# Mutating a minibinder against a Flavobacterium four helix bundle protein

Target, the four helix bundle protein: MDENNSRITSKIVDNGTTDKPLNTKWDKCLIDYNNYTKEYIKHYKKSIEGNSNSLSKYPYMKAKSEALCAQLFDAQEKNFLTKKQIKMICKIQIKIANTCLT

Starting binder, 76 residues: EEEEEEEEEDIEEEEEEEFIRRFMAEFEEFLETDDDDDPDPDVIAEIVRKFRRVFKKLKKWLKRRDRRFIRRLRRR

A model of the two together, with the target as the first chain:
């Protein structure tokens, strides 16, 4: 196993170009949105089963997910998002709706 | 009086649920039809406008479910 790959990869992430910061920012926002949504769904399901730890975490995960979604829609209204990013938002929203609709 | 209010809330939630399901089906079609074409920015803007409307209703629906869900767990 070669160890030099991990070092080279970390150096690339260090300095994003000015033209890419806008796209990178929204990609990170989408990743965070997806992650908090997954946690929201997980804790929602466990709280229905009576898990008190999940019941206490669930409002936080939902609020983070909603805040990120609001930022993404604002960027979308300003045409900052790519078609791929818009589809990612739709996919996440569909996942939430399917979970909550049963 | 309280029973009527509760029944009216359930009917409203059911209507919003059906509305959300309809739009989710449309969005799934959009996801699948994202083929080789790079659609016009105007077409994307229209789809975004529909998503924004659906998202507003979904957020409102989830807020109501949260409130009822937490209230039920607390029990008076």
């Amino acid at each position: 196993m070669d160890e030099n790959n991990s070092r080279i990869t970390s150096k690339i992430v260090d300095n994003g170009t000015t033209d890419k910061p806008l796209n990178t920012k929204w990609d990170k926002c989408l990743i965070d949105y997806n992650n908090y949504t997954k946690e929201y769904i997980k804790h929602y399901k466990k709280s229905i089963e009576g898990n008190s730890n999940s019941l206490s975490k669930y409002p936080y995960m939902k609020a983070k997910s909603e805040a990120l979604c609001a930022q993404l829609f604002d960027a979308q209204e300003k045409n900052f998002l790519t078609k791929k990013q818009i589809k990612m938002i739709c996919k996440i929203q569909i996942k939430i709706a399917n979970t909550c609709l049963t | 009086e309280e029973e009527e209010e509760e029944e009216e809330e359930d009917i409203e939630e059911e209507e919003e649920e059906e509305f959300i399901r309809r739009f989710m089906a449309e969005f799934e079609e959009f996801l699948e039809t994202d083929d080789d074409d790079d659609p016009d920015p105007d077409v994307i803007a229209e789809i975004v406008r529909k998503f924004r409307r659906v998202f507003k209703k979904l957020k409102k629906w989830l807020k109501r479910r949260d409130r009822r869900f937490i209230r039920r767990l607390r029990r008076r």

The site ran along the target's helices. The binder's first helix lay against target K87, I94, A97 and L101. Its second covered target F73, C90, Q93 and C100, and its third reached target S47, I48 and L55.

All structures and outcomes here were computed, so experiments might show otherwise. Each mutant was made from the best design so far and compared with it, and all mutations were in the binder.

## 1. R21P, V48I, L58Q, K63M

The R21P, V48I, L58Q and K63M mutant, modelled with the target, seemed no different as a binder. Binder Q58 traded leucine's packing on target A97 for a hydrogen bond to the backbone of target Q93. Binder P21 nearly lost target L101, while binder I48 stayed on target Q76 and binder M63 only grazed target K62. Gains and losses may have cancelled, and the starting design was kept.

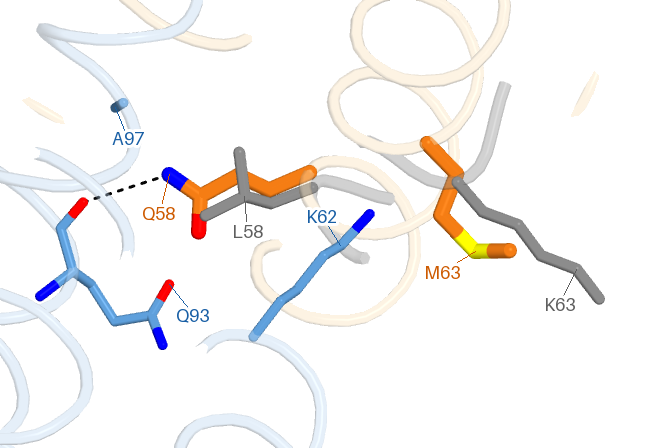
L58Q and K63M with target K62, Q93 and A97, showing old side chains in gray, new ones in orange and target residues in blue. Here and below, any dashes link polar atoms that lie close in one sampled model; only those that persist from model to model count as bonds in the text.

## 2. E28D, R65Q, F69L

With E28D, R65Q and F69L, predicted binding was essentially unaffected. Binder D28 lost a faint contact with target I94, and binder Q65 gave up arginine's hydrogen bond to target Y44. Binder L69 kept target S47 and I48 and added L55 and Y58, suggesting that this patch did not require an aromatic ring. None was carried forward.

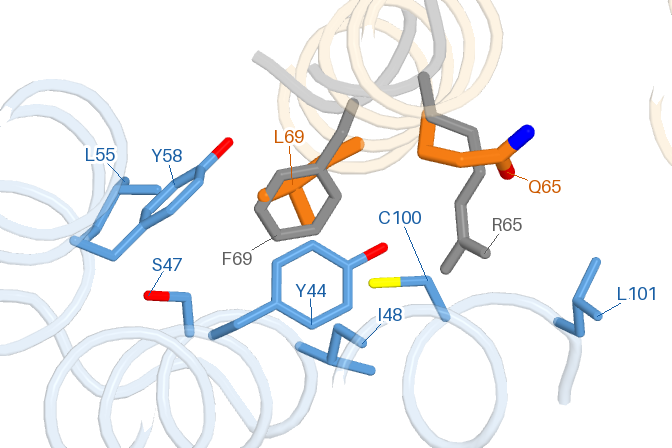
F69L and R65Q with target Y44, S47, I48, L55 and Y58.

## 3. F30G, D34G, D37Q, R52L

In the presence of F30G, D34G, D37Q and R52L, modelled binding appeared diminished, and no reliable pose emerged. The mutations removed binder F30's packing on target K87, binder R52's salt bridge to target E77, and acidic groups near target K83. Glycines may also have loosened the fold, but the causes could not be separated.

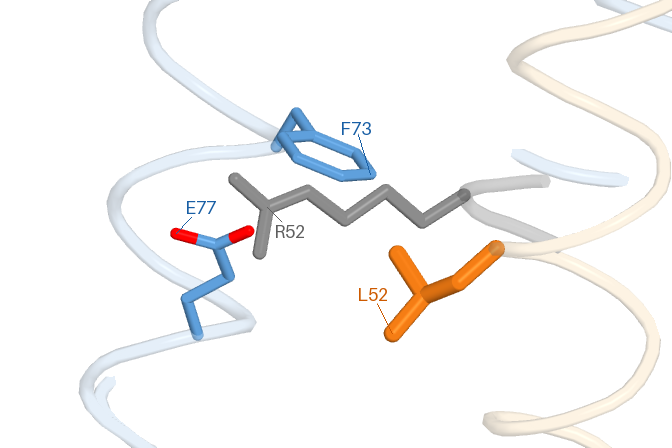
R52L with target F73 and E77.

## 4. R52M, L58K, L62N

Following R52M, L58K and L62N, predicted affinity decreased. The complex was too uncertain to read new contacts. Binder L58 had rested on target A97, and binder L62 on target I96 and C100, so polar replacements plausibly suited this nonpolar stretch poorly. The salt bridge from binder R52 was also removed.

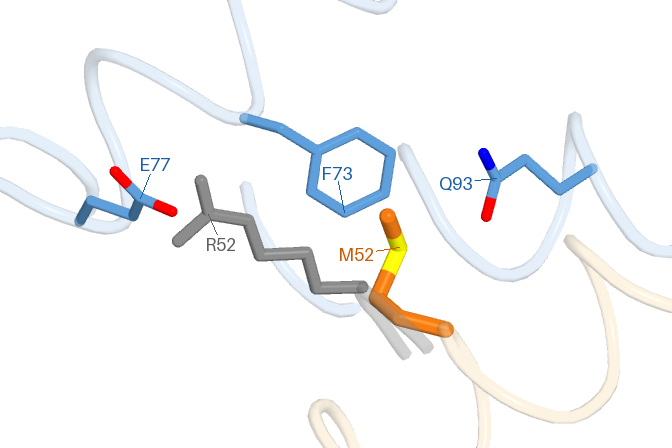
R52M with target F73, E77 and Q93.

## 5. R21F, F30D, K59S

R21F, F30D and K59S yielded a binder expected to grip the target less firmly. The original binder residues had packed on target L101, K87 and E66, respectively. Aspartate could in principle pair with a lysine, but offers little surface to its hydrocarbon stem. Without a trustworthy pose, that explanation remained tentative.

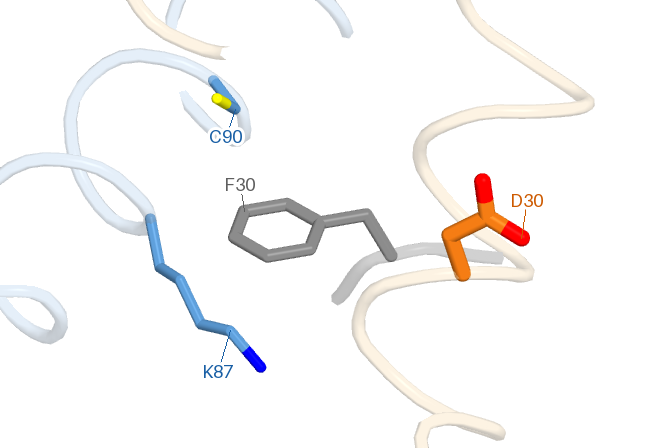
F30D with target K87 and C90, the mutant laid onto the earlier design's pose.

## 6. F30Y, F55Y, F69L

The F30Y, F55Y and F69L mutant seemed about as strong a binder in the model. Binder Y30 left target K87 and only brushed K83, while binder Y55 kept target C69 and F73 but lost Q93. Binder L69 again spread out, covering target Y44, S47, I48, L55 and Y58, which may have offset those losses. The starting design stayed.

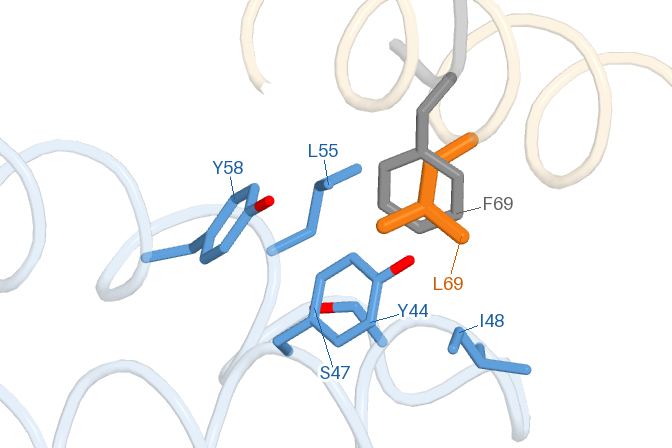
F69L with target Y44, S47, I48, L55 and Y58.

## 7. E17Q, E28D, F30Y, R65V

With E17Q, E28D, F30Y and R65V, predicted binding suffered, and the binder could not be placed with confidence. Binder E17 had packed on target L101, and valine could not reproduce binder R65's hydrogen bond to target Y44. E28D and F30Y had each appeared in a neutral mutant, so suspicion fell on the other mutations or the combination.

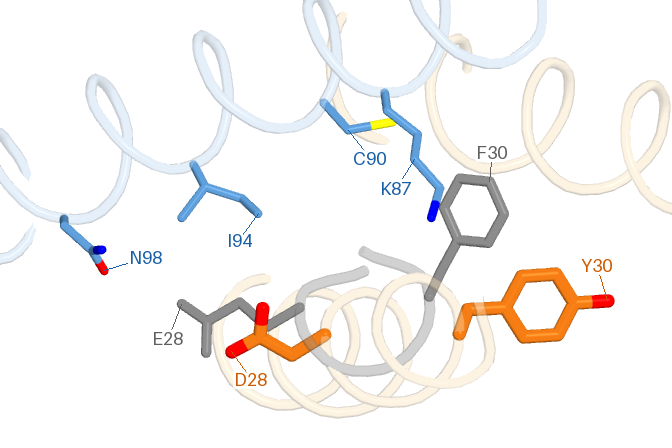
F30Y and E28D with target K87, C90, I94 and N98, the mutant laid onto the earlier design's pose.

## 8. E1N, F30Y, F51H

In the presence of E1N, F30Y and F51H, computed binding appeared weaker, with no dependable pose. Binder E1 had made no lasting contact, whereas binder F51 had packed on target F73 and C90. A smaller, polar histidine on that hydrophobic surface was a plausible cause, though it was not tested alone.

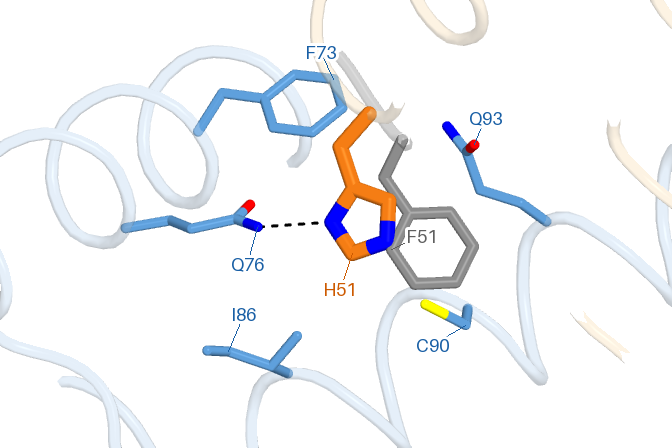
F51H with target F73, Q76, I86, C90 and Q93.

## 9. E28M

Following E28M alone, predicted affinity fell. Binder E28 had only skimmed target I94, and methionine might have been expected to pack there better. Instead the pose became uncertain, and the contacts did not explain why.

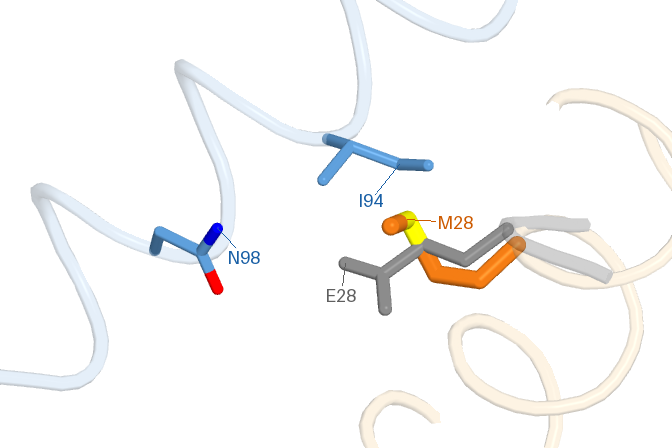
E28M with target I94 and N98.

## 10. R65W

R65W yielded a binder predicted to grip about as firmly. Binder W65 replaced the hydrogen bond to target Y44 with packing on target I41, Y44, T99 and C100. Elsewhere, binder F69 gained target Y58 and P59, but binder M24 lost target A97 and binder L62 lost target C100. The large ring seemed to redistribute contact without net benefit and was not kept.

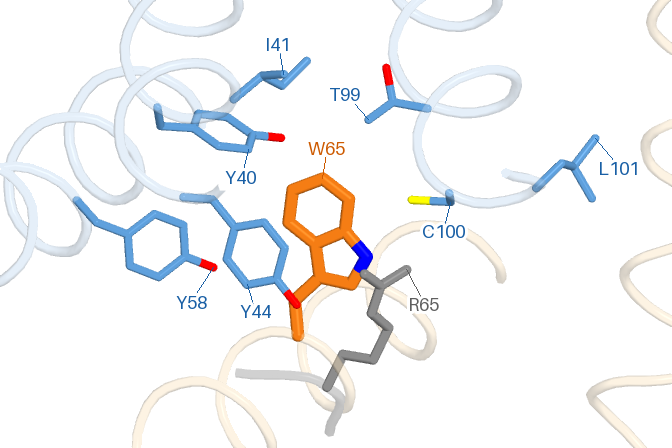
R65W with target I41, Y44, T99 and C100.

## 11. I70F

The I70F mutant, modelled with the target, was seemingly a stronger binder. Binder I70 had made no steady contact, but F70 packed on target L55 and Y58, and binder I20 gained target L101. The longer, flat side chain probably reached hydrophobic surface that isoleucine could not. This became the best design so far.

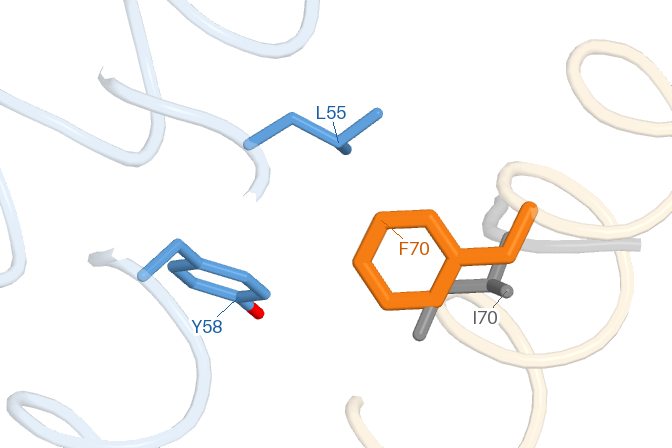
I70F with target L55 and Y58.

## 12. R65Y

With R65Y, predicted binding suffered badly. In the I70F design, binder R65 hydrogen-bonded to the backbone of target C100. Binder Y65 kept such a bond and added packing on the same residue, so the contacts did not account for the drop. Bulk alone was an unlikely reason, since tryptophan had been tolerated in the starting design.

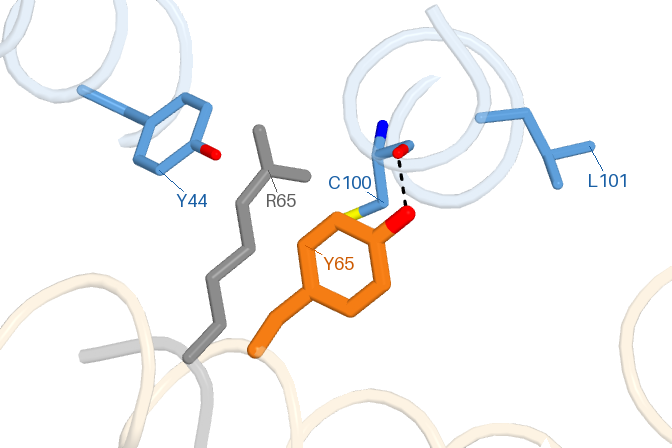
R65Y with target Y44, C100 and L101.

## 13. R52Q

In the presence of R52Q, modelled binding appeared unaffected. Binder Q52 still packed on target F73 but lost arginine's hydrogen bond to that residue's backbone and its salt bridge to target E77. Those polar contacts apparently added little, which made the lost bridge a doubtful explanation for mutants 3 and 4. Arginine was retained.

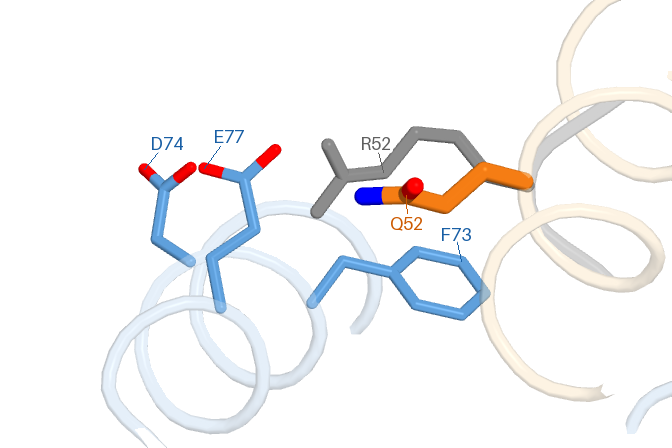
R52Q with target F73, D74 and E77.

## 14. R21K, E28D, I44F

Following R21K, E28D and I44F, predicted affinity increased, and the pose shifted. Where isoleucine had made only glancing contact, binder F44 packed on target K83, I86 and K87, plausibly because a broad ring suits both isoleucine and lysine stems. Binder D38 gained salt bridges to those lysines, and binder D28 settled on target I94. Binder K21 kept packing on target L101 without arginine's hydrogen bond, while binder E17 and I20 lost it. All three mutations were carried forward, their shares unresolved.

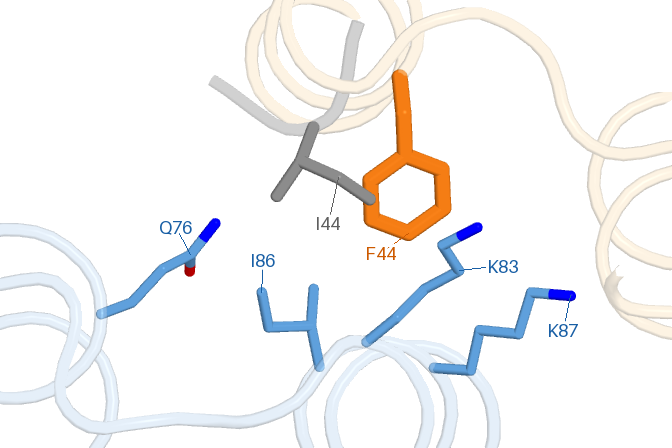
I44F with target Q76, K83, I86 and K87.

## 15. F27N, D35S, F44H, R72L

F27N, D35S, F44H and R72L yielded a binder expected to grip far less firmly, with no credible pose. Polar residues replaced binder F27, which had covered target C90 and I94, and binder F44. Binder D35's salt bridge to target K87 was removed, and binder R72, which had rested on target L55, was shortened. Losing both phenylalanines was a likely but unisolated cause.

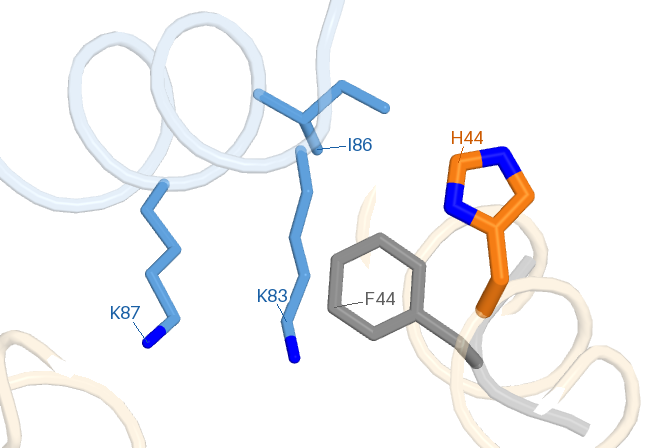
F44H with target K83, I86 and K87.

## 16. D28E, K59F, L73I

The D28E, K59F and L73I mutant was seemingly a much weaker binder in the model. Binder E28 stayed on target I94, and binder F59 gained target E66. Binder I73 kept target L55 but lost leucine's contacts with target Y58 and P59, while binder M24 lost target A97 and binder F55 lost target I96. Branching nearer the backbone may have fitted poorly at binder position 73, though the other mutations could have contributed.

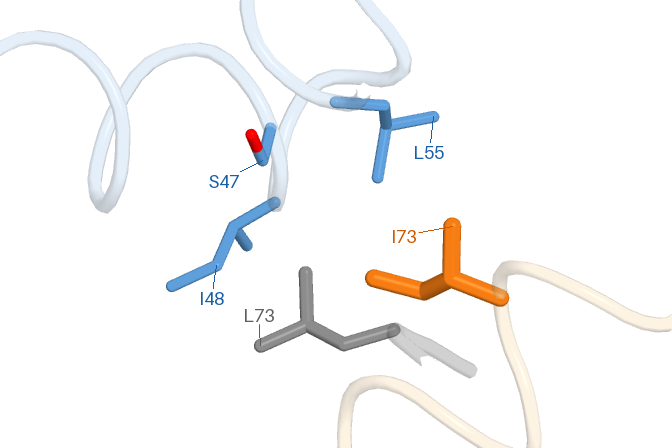
L73I with target S47, I48 and L55, the old binder laid onto the new pose.

## 17. F44L

With F44L alone, predicted binding suffered heavily. Binder L44 held target I86 but no longer packed on K83 or K87. The pose shifted, taking binder K21 off target L101 and binder D28 off target I94, although binder F30 picked up the lysines. With isoleucine and histidine also found in designs predicted to be weaker, this suggested that the position needed a broad, nonpolar ring.

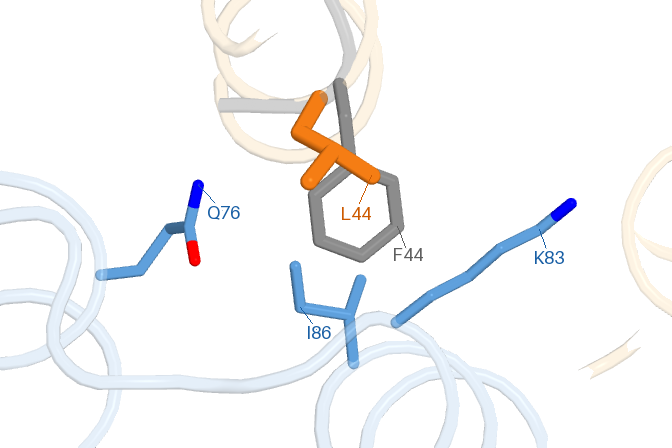
F44L with target Q76, K83 and I86, the old binder laid onto the new pose.

## 18. I11E, I20L, P39A, K57R

In the presence of I11E, I20L, P39A and K57R, modelled binding appeared enhanced. Binder L20 packed on target L101, which isoleucine had hardly reached, while the other mutated positions had no steady contact before or after. In the binder's loop, D34 gained salt bridges to target K83 and K87, and D35 traded its bridge to target K87 for a backbone hydrogen bond with K83. Better packing or a loop freed of proline might have helped, but neither was isolated. All four were kept.

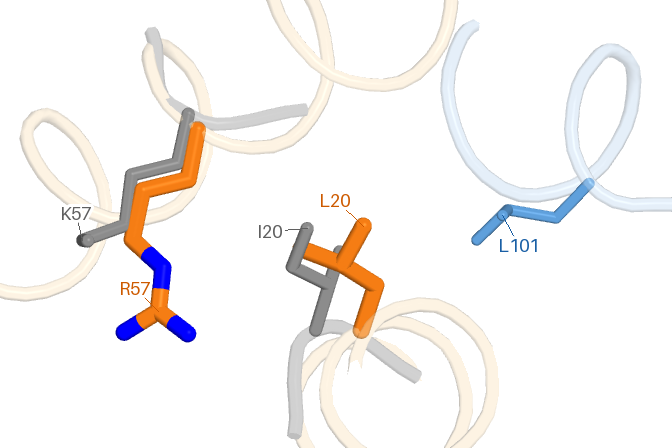
I20L and K57R with target L101.

## What the predictions favor

Mutant 18 was the best design overall, carrying I11E, I20L, R21K, E28D, P39A, I44F, K57R and I70F. It was predicted to bind far better than the start, with a confidently modelled interface.

Final binder: EEEEEEEEEDEEEEEEEEFLKRFMAEFDEFLETDDDDDADPDVFAEIVRKFRRVFKRLKKWLKRRDRRFFRRLRRR

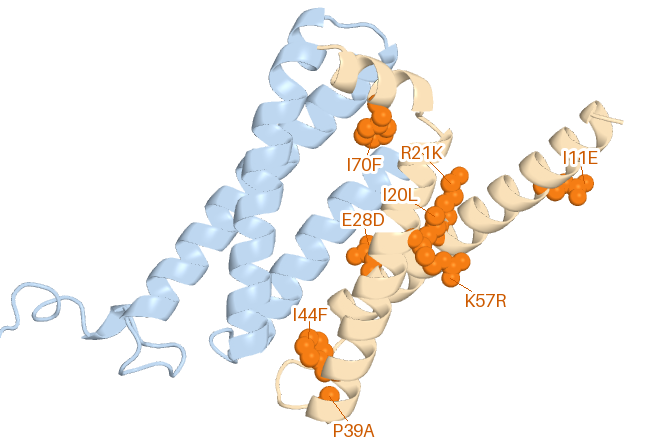
The final complex, with the target in pale blue, the binder in pale orange and side chains that differ from the start as orange spheres.

The predictions favored phenylalanine at binder positions 44 and 70, the preferences best supported by single mutations. Binder F44 lay against target K83, I86 and K87, beside binder aspartates 34 and 36, which formed salt bridges at those lysines. Binder F70 ended on target Y44, while binder F69 and L73 covered target L55 and Y58. Leucine also seemed acceptable at binder position 69.

Between these ends, the models favored a hydrophobic face. Binder F27, L31, V48, F51 and F55 covered the stretch from target I86 to I96, and binder L20, M24, L58, W61 and L62 covered target A97, C100 and L101. Evidence here came from contacts and combined mutations, so individual preferences were less certain.

The predictions argued against binder F44L, E28M and R65Y, each in the design where it was tested, and more tentatively against L73I and polar residues at binder positions 27, 44, 51 and 62. The salt bridge to target E77 appeared dispensable, and extra contacts alone did not guarantee stronger predicted binding.